Interviewer: The target is a bacterial CobW/HypB/UreG nucleotide-binding domain-containing protein.

Target sequence: MKSDLTLINIREEILSENKELADQLRVRLRERQVYLVNLMSAPGSGKTSLILRTVAALRGTFRIAVIEGDVDSAVDAERVAAEEIPAVQIKTGGSCHLTAAMVERGLAALPLDSLDLLFLENIGNLICPVGSDTGANLNVALVSIPEGDDKPLKYPKIFKTSDAFVVNKTDVQAYFDFDLEAFRSRVRRLNRDAPIFEVSCKTGEGLDVWSAWLAERVRTEFRVAATQPDGLAGR

Starting minibinder: DITARERGRFITVTRRFSELVLDENGRPVRVIPEIDVIFPITGSPSANRRRAREIIRRIEEADRRAERRRRR

This is the structural model for those sequences.
């Protein structure tokens, strides 16, 4: 009795507190003019590679940092740090998703006054992250050609609720039975408006369109002034 | 507790304490996770120590804010 009621009450309290904190994070991020992107995918879809390629395209315009979610590893955060991008790793210890409280801890470790754009690399999972508000301004779902074209049928919630989609690894399409038109149709049954970007992080194809779209979302959200970001190398 | 370590070409500032919370299935869900802030060793040793101390201060401030929210 006591243990069961305690677990139920704690879970309900955590969910209510998470929504409130996520809303507070969005207010704080808006006040600081910082745009937060939550990136979700299955393992191996290329989330870290997409982030690194996007940073390479946008770091001349925006001051960028990355928050990496991982159960037990620092490998992705070290990849980011090796490119001299501010990196925070959140080790969840067993959670398959990031909560707003976890994101707040990562944000607190960053110099927000010196940043314009943050990537949150969520745990590699297509189910768990969908149900937890991270406080992000934009939710992006990433899939890859080798994963097949049927993820919208198997995991409808992430496709229904995401603001944008990226299909990575288009360079290997000839080797896989992936029907891009069928994929688009399946997404559109669940999500009428969100754009779908086809990219290869290996070759660079399509990254310019994705990066330009994201840059415009950032500018539109905060009306970021056309000024040089502080602290960029090459001045 | 917060520590700073050099490992290879990086300095890692780690906050190790977490609040352990269980979900409806009895699985551990950490509300305040372990945080690693990882940055490359660049510049002088004193500059790297200053950067580490600044990161530590930010984490400590966030911990105090989170504690106040829980107590309401």
């Amino acid at each position: 009795m006591k243990s069961d009621l305690t677990l139920i009450n704690i879970r309900e309290e955590i969910l209510s507190e998470n929504k409130e904190l996520a809303d507070q994070l969005r207010v704080r991020l808006r006040e600081r003019q910082v745009y937060l992107v939550n990136l979700m995918s299955a393992p191996g879809s290329g989330k870290t590679s997409l982030i690194l390629r996007t940073v390479a395209a946008l770091r001349g315009t925006f001051r960028i940092a990355v928050i990496e979610g991982d159960v037990d590893s620092a490998v992705d955060a070290e990849r980011v740090a090796a490119e001299e991008i501010p990196a925070v790793q959140i080790k969840t210890g067993g959670s398959c998703h990031l909560t707003a409280a976890m994101v707040e801890r990562g944000l607190a470790a960053l110099p927000l006054d010196s940043l314009d754009l943050l990537f949150l690399e969520n745990i590699g999972n297509l189910i768990c992250p969908v149900g937890s508000d991270t406080g992000a301004n934009l939710n992006v779902a990433l899939v890859s050609i080798p994963e097949g074209d049927d993820k919208p049928l198997k995991y409808p919630k992430i496709f229904k609720t995401s603001d944008a989609f990226v299909v990575n690894k288009t360079d290997v399409q000839a080797y896989f039975d992936f029907d891009l038109e069928a994929f688009r149709s399946r997404v559109r049954r669940l999500n009428r408006d969100a754009p779908i970007f086809e990219v290869s992080c290996k070759t660079g194809e399509g990254l310019d369109v994705w990066s330009a779209w994201l840059a415009e979302r950032v500018r539109t959200e905060f009306r970021v002034a056309a000024t040089q970001p502080d602290g960029l190398a090459g001045r | 507790d917060i520590t700073a370590r050099e490992r290879g070409r990086f300095i890692t500032v780690t906050r190790r304490f977490s609040e352990l919370v269980l979900d409806e299935n009895g699985r551990p869900v950490r509300v305040i996770p372990e945080i690693d802030v990882i940055f490359p060793i660049t510049g002088s040793p004193s500059a790297n120590r200053r950067r580490a101390r600044e990161i530590i201060r930010r984490i400590e401030e966030a911990d105090r804010r989170a504690e106040r929210r829980r107590r309401r």

Designer: All structures and outcomes here are computed, not measured, and may be mistaken.

Interviewer: What does leucine do in place of the binder's Arg58, a helix residue resting against target Ala108, Ala109 and Pro111?

Designer: The mutant roughly ties with the parent sequence in silico, so arginine stays. Leucine keeps only the Ala109 contact, suggesting the others matter little in this setting.

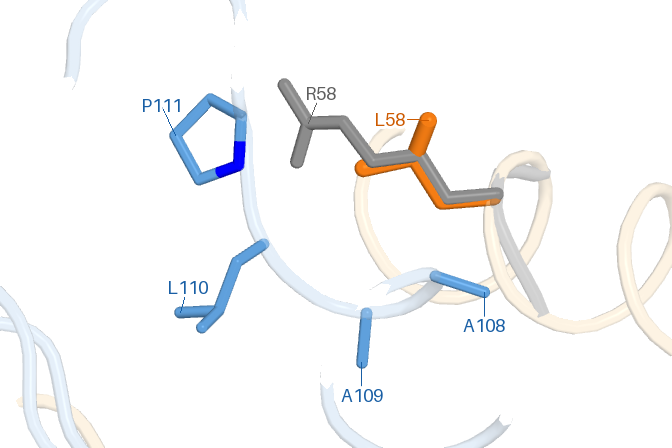
Leucine (orange) replaces binder Arg58 (gray) beside target Ala108, Ala109, Leu110 and Pro111 (blue). Only one of the repeated predictions is pictured each time, with dashes for its possible hydrogen bonds; only those that persist from model to model count as bonds in the text.

Interviewer: And leucine in place of Ile35, on a binder strand lying against target Ile90 and Arg105?

Designer: The prediction hardly moves, and isoleucine remains. Leucine meets the same partners, as might be expected of an equally large hydrophobic side chain.

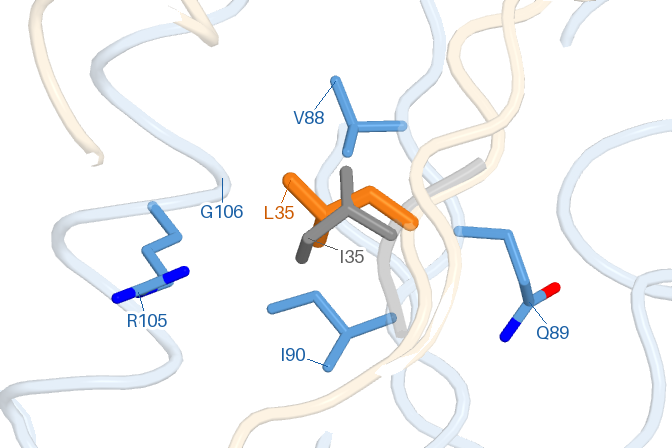
Leucine replaces binder Ile35 near target Ile90 and Arg105.

Interviewer: Ala62 in the binder's helix grazes target Ala108. What about glycine in its place?

Designer: That outperforms in silico and becomes the parent sequence. Glycine only brushes target Arg105 and Ala108, while binder Arg69 gains contact with target Leu21. Removing the methyl group may let the helix settle differently.

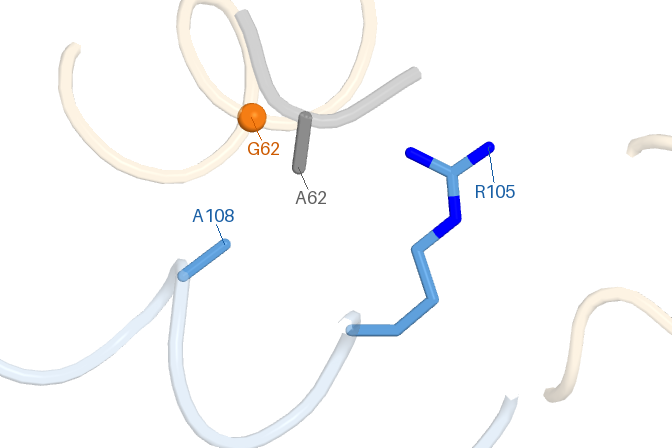
Glycine replaces binder Ala62 near target Arg105 and Ala108.

Interviewer: What about valine in place of Ile38? This binder strand residue touches target Ala77, Glu78 and Ala81, and shares a backbone hydrogen bond with Ala87.

Designer: It comes out about level in silico and is not kept. The shorter valine loses Ala77 but preserves the rest, which may suffice here.

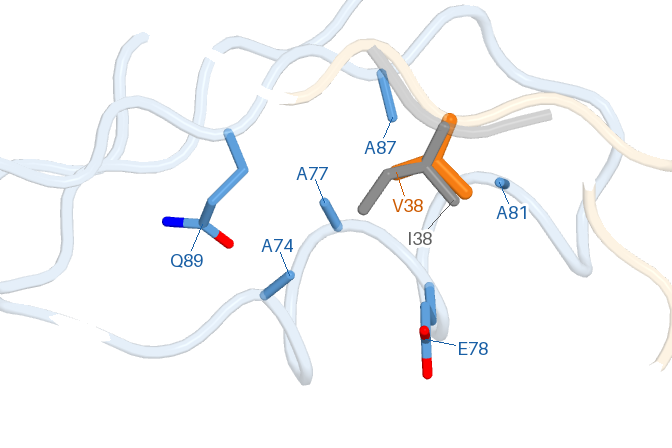
Valine replaces binder Ile38 near target Ala77, Glu78, Ala81 and Ala87.

Interviewer: On another strand, binder Phe10 covers target Glu78, Ala81 and Ala82. How does histidine fare in its place?

Designer: It underperforms in silico. Of those partners only Ala81 remains. A smaller, more polar ring probably suits this alanine-rich helix surface less well, and phenylalanine stays.

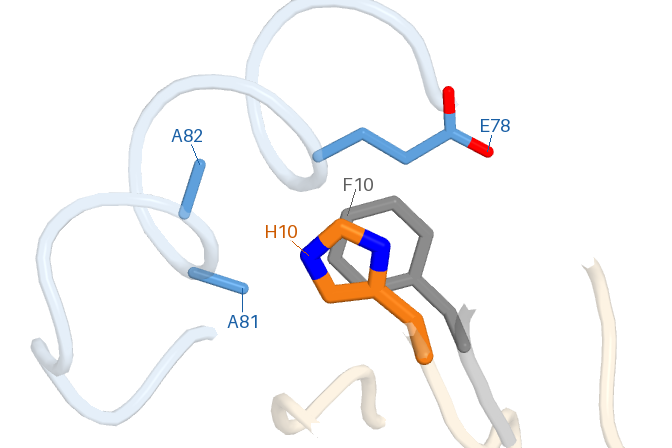
Histidine replaces binder Phe10 beside target Glu78, Ala81 and Ala82.

Interviewer: And leucine in place of Phe17, a binder loop residue just reaching target Lys91 and Gly93?

Designer: In silico this mutant outperforms the parent sequence and replaces it. Leucine only skims target Lys91, Thr92 and Gly93, but binder Pro28 and Ile35 gain packing against target Ser95 and Ile90, respectively. The benefit may be indirect.

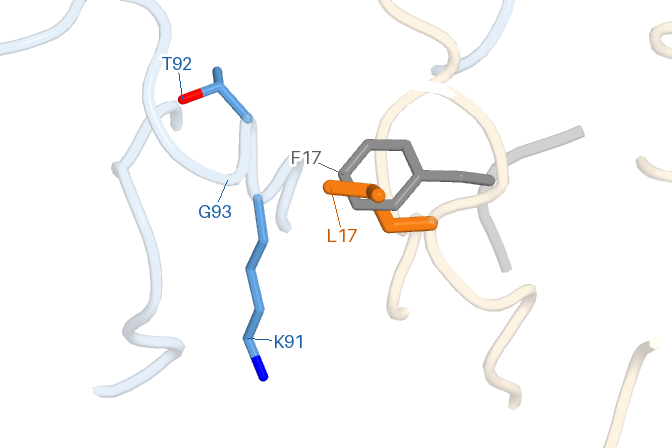
Leucine replaces binder Phe17 near target Lys91, Thr92 and Gly93.

Interviewer: Binder Arg58 now lies along target Ala109, Leu110 and Pro111. What does leucine in its place do here?

Designer: This time it underperforms in silico and is dropped. Leucine again reaches only Ala109. Arginine's longer reach may count for more now that it includes Leu110.

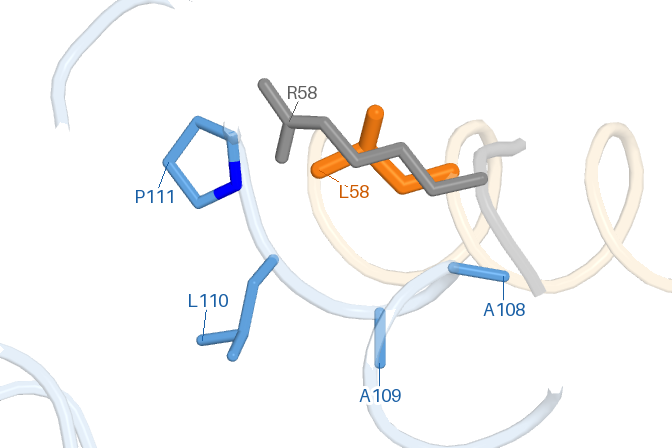
Leucine replaces binder Arg58 beside target Ala109, Leu110 and Pro111.

Interviewer: What about leucine in place of Asp63, which makes a salt bridge from the binder's helix to target Arg105?

Designer: The mutant underperforms heavily in silico. Leucine scarcely reaches Arg105, the pose shifts, and packing against target Ser95 and Met102 is lost. The charge pair probably helps position the binder, and aspartate stays.

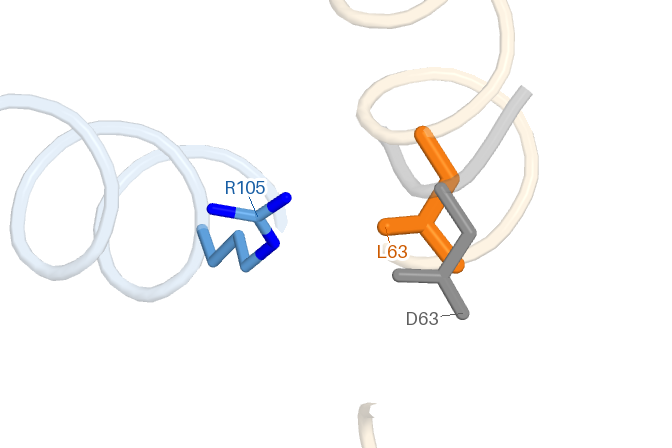
Leucine replaces binder Asp63 near target Arg105.

Interviewer: In the same helix, Ile59 sits against target Ala109. What happens with glutamate in its place?

Designer: It underperforms by a wide margin in silico and is discarded. Glutamate still touches Ala109, so the likely cost is placing a charge against a nonpolar patch.

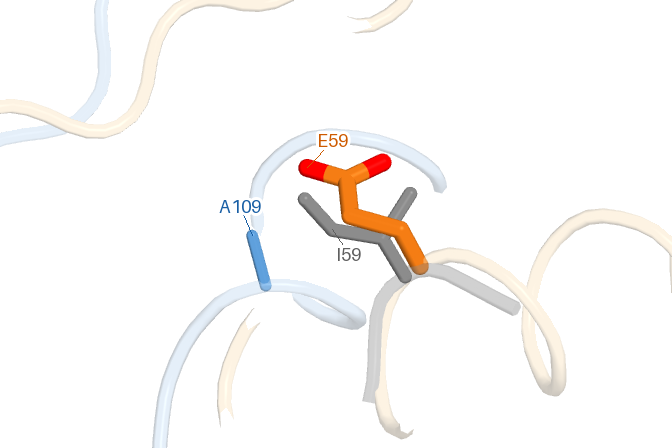
Glutamate replaces binder Ile59 beside target Ala109.

Interviewer: And leucine in place of Arg69, further along that helix, which touches target Leu21 and forms a salt bridge with Glu104?

Designer: The parent sequence outperforms it in silico and stands. Leucine merely grazes target Leu21 and Gln24. Binder Arg65 takes over the bridge, apparently without making up for Arg69's combination of reach and charge.

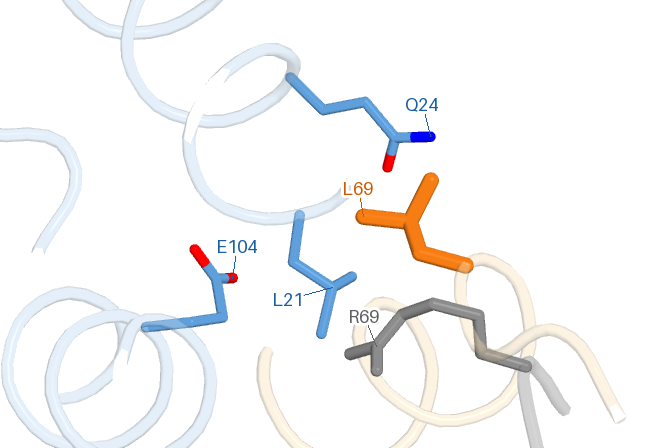
Leucine replaces binder Arg69 near target Leu21, Gln24 and Glu104.

Interviewer: Val21, on a binder strand, has no consistent target partner. What about threonine in its place?

Designer: This mutant outperforms in silico and is carried forward. Threonine resembles valine in shape but has a hydroxyl, and it hydrogen-bonds to target His97. The pose shifts, bringing binder Leu17 onto target Arg105 and binder Glu19 into a hydrogen bond with target Thr99. The His97 bond plausibly favors this arrangement.

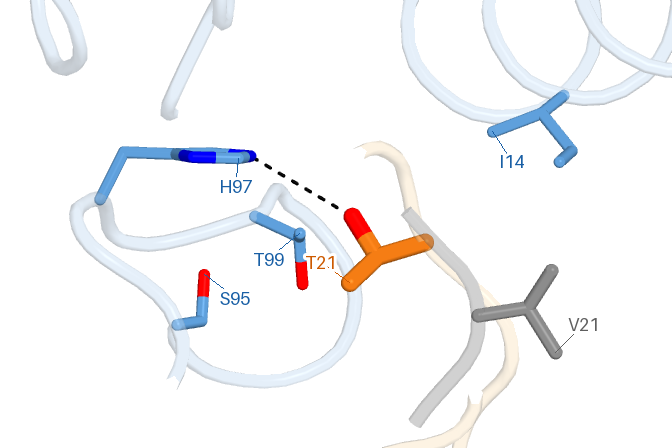
Threonine replaces binder Val21 near target His97 and Thr99, with the old binder laid onto the new pose.

Interviewer: What does glutamate do in place of Arg27, a binder strand residue lightly touching target Leu7?

Designer: It underperforms sharply in silico, so arginine remains. Glutamate finds no lasting partner, the binder moves, and its Leu17 and Glu19 lose target Arg105 and Thr99. Arginine's faint contact does not explain so large an effect.

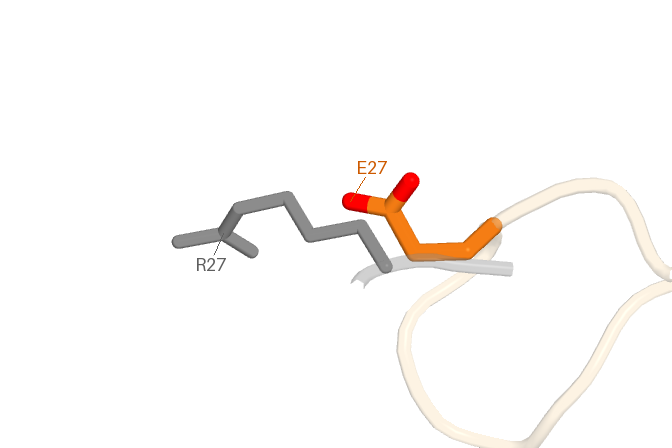
Glutamate replaces binder Arg27, with the old binder laid onto the new pose.

Interviewer: Binder Ile35 rests on target Ile90 and Arg105 in this parent sequence too. How does leucine fare in its place now?

Designer: Here it greatly underperforms in silico and is set aside. Leucine keeps those partners, yet the pose shifts and the same Leu17 and Glu19 contacts disappear. Perhaps this pose depends on isoleucine's branching in a way the earlier one does not.

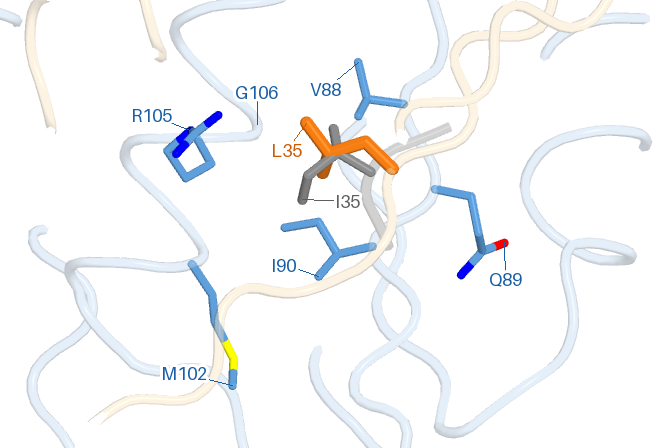
Leucine replaces binder Ile35 near target Ile90, Met102 and Arg105.

Interviewer: And valine in place of binder Ile38, which now touches target Ala77 and Glu78 and bonds to Ala87's backbone?

Designer: In silico it underperforms severely, and isoleucine stays. Valine retains those contacts and adds target Ala81, but binder Leu17 and Glu19 again lose target Arg105 and Thr99. A previously neutral mutation seems to disturb distant contacts in this background.

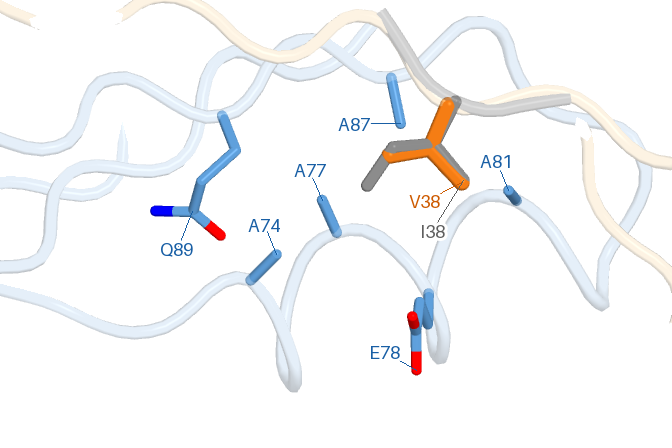
Valine replaces binder Ile38 beside target Ala77, Glu78, Ala81 and Ala87.

Interviewer: What about leucine in place of Pro33, in a binder loop against target Thr92 and Met102?

Designer: The two are roughly even in silico, so proline is retained. Leucine covers the same residues, suggesting either nonpolar side chain fits. Binder Glu19 trades target Thr99 and Met102 for a salt bridge with Arg105.

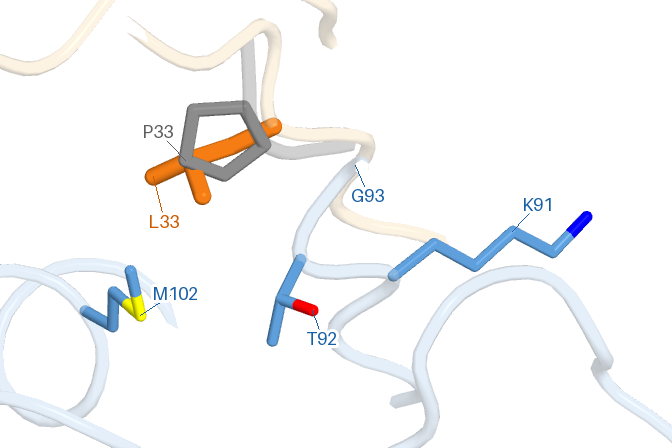
Leucine replaces binder Pro33 near target Thr92 and Met102.

Interviewer: Binder Glu19, on a strand, hydrogen-bonds to target Thr99 and leans on it and Met102. What does alanine do in its place?

Designer: It underperforms markedly in silico and is not adopted. Alanine holds no stable contact, the pose changes, and binder Leu20 and Thr21 lose target Ile14 and His97. The longer, charged side chain may help seat this strand, though not necessarily through Thr99.

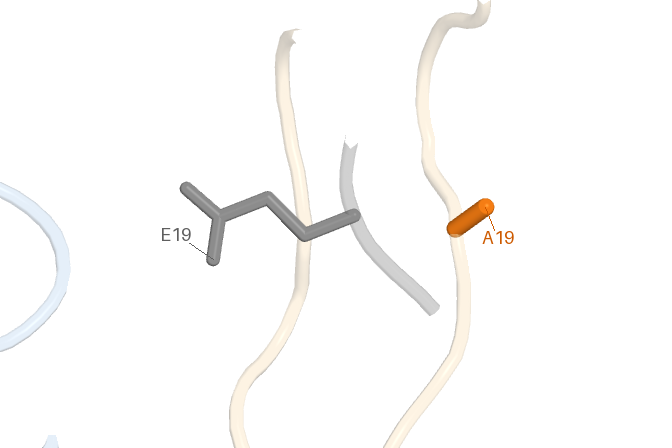
Alanine replaces binder Glu19, with the old binder laid onto the new pose.

Interviewer: And leucine in place of Ile32, a binder loop residue skimming target Lys91, Thr92 and Gly93?

Designer: The parent sequence far outperforms it in silico and stays. The mutant cannot be placed reliably on the target, so contacts offer no explanation.

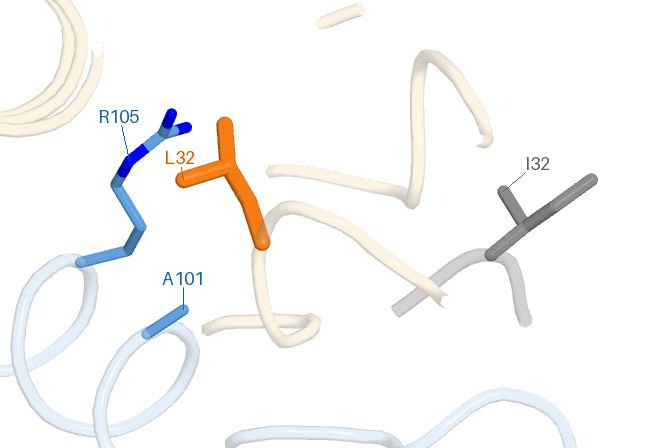
Leucine replaces binder Ile32 near target Ala101 and Arg105, with the mutant laid onto the earlier pose.

Interviewer: What about asparagine in place of Asp36? This binder strand residue pairs with target Gln89 through the backbone and forms a salt bridge with Lys91.

Designer: It outperforms in silico and is kept. Asparagine preserves the backbone bond and exchanges the salt bridge for a further hydrogen bond to Gln89. Binder Thr21, Val37 and Ile38 gain packing against target His97, Val88 and Ala81, respectively, although binder Glu19 leaves target Thr99 and Met102. The neutral amide may let the paired strands fit more snugly.

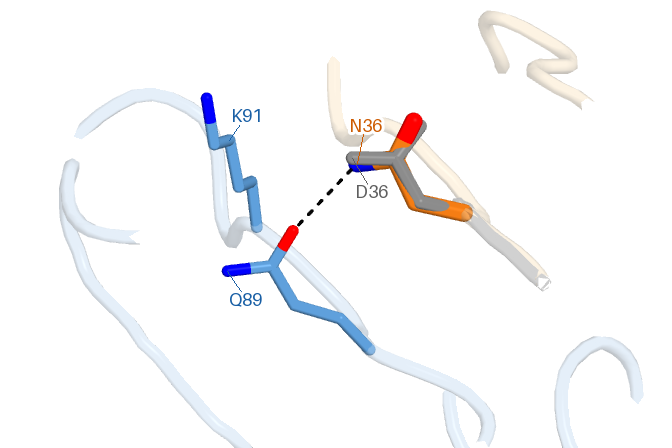
Asparagine replaces binder Asp36 beside target Gln89 and Lys91.

Interviewer: Which design is best overall?

Designer: The one combining leucine in place of Phe17, threonine in place of Val21, asparagine in place of Asp36 and glycine in place of Ala62. It far outperforms the start in silico, and its interface is confidently predicted.

Final sequence: DITARERGRFITVTRRLSELTLDENGRPVRVIPEINVIFPITGSPSANRRRAREIIRRIEEGDRRAERRRRR

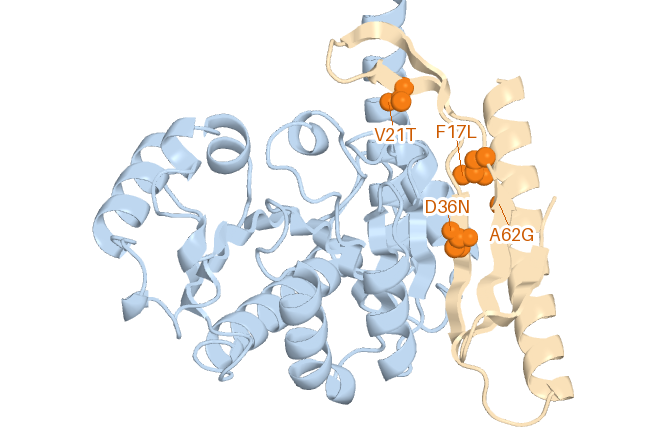
The final complex shows the target in pale blue and the binder in pale orange, with mutated side chains as orange spheres.

Interviewer: What does this target want from a binder?

Designer: The predictions favor a strand whose backbone pairs with target Ala87, Gln89 and Lys91, carrying isoleucine at binder positions 35 and 38 and a neutral amide at 36. Around it, they favor binder Phe10 over target Ala81 and Ala82, Leu17 against target Arg105, and a small hydroxyl side chain at 21 for target His97. Nonpolar binder Leu20, Leu22 and Pro28 cover the target helix around Ile14.

In the binder's helix, they favor long Arg58 and hydrophobic Ile59 near target Ala109, tiny Gly62, and Asp63 and Arg69 opposite the charges of target Arg105 and Glu104.

They disfavor removing those helix salt bridges, putting histidine at binder position 10 or glutamate at 27 or 59, and trimming Glu19 to alanine. Even conservative mutations at 32, 35 and 38 can be costly in silico, and tolerance in one pose may not carry into another.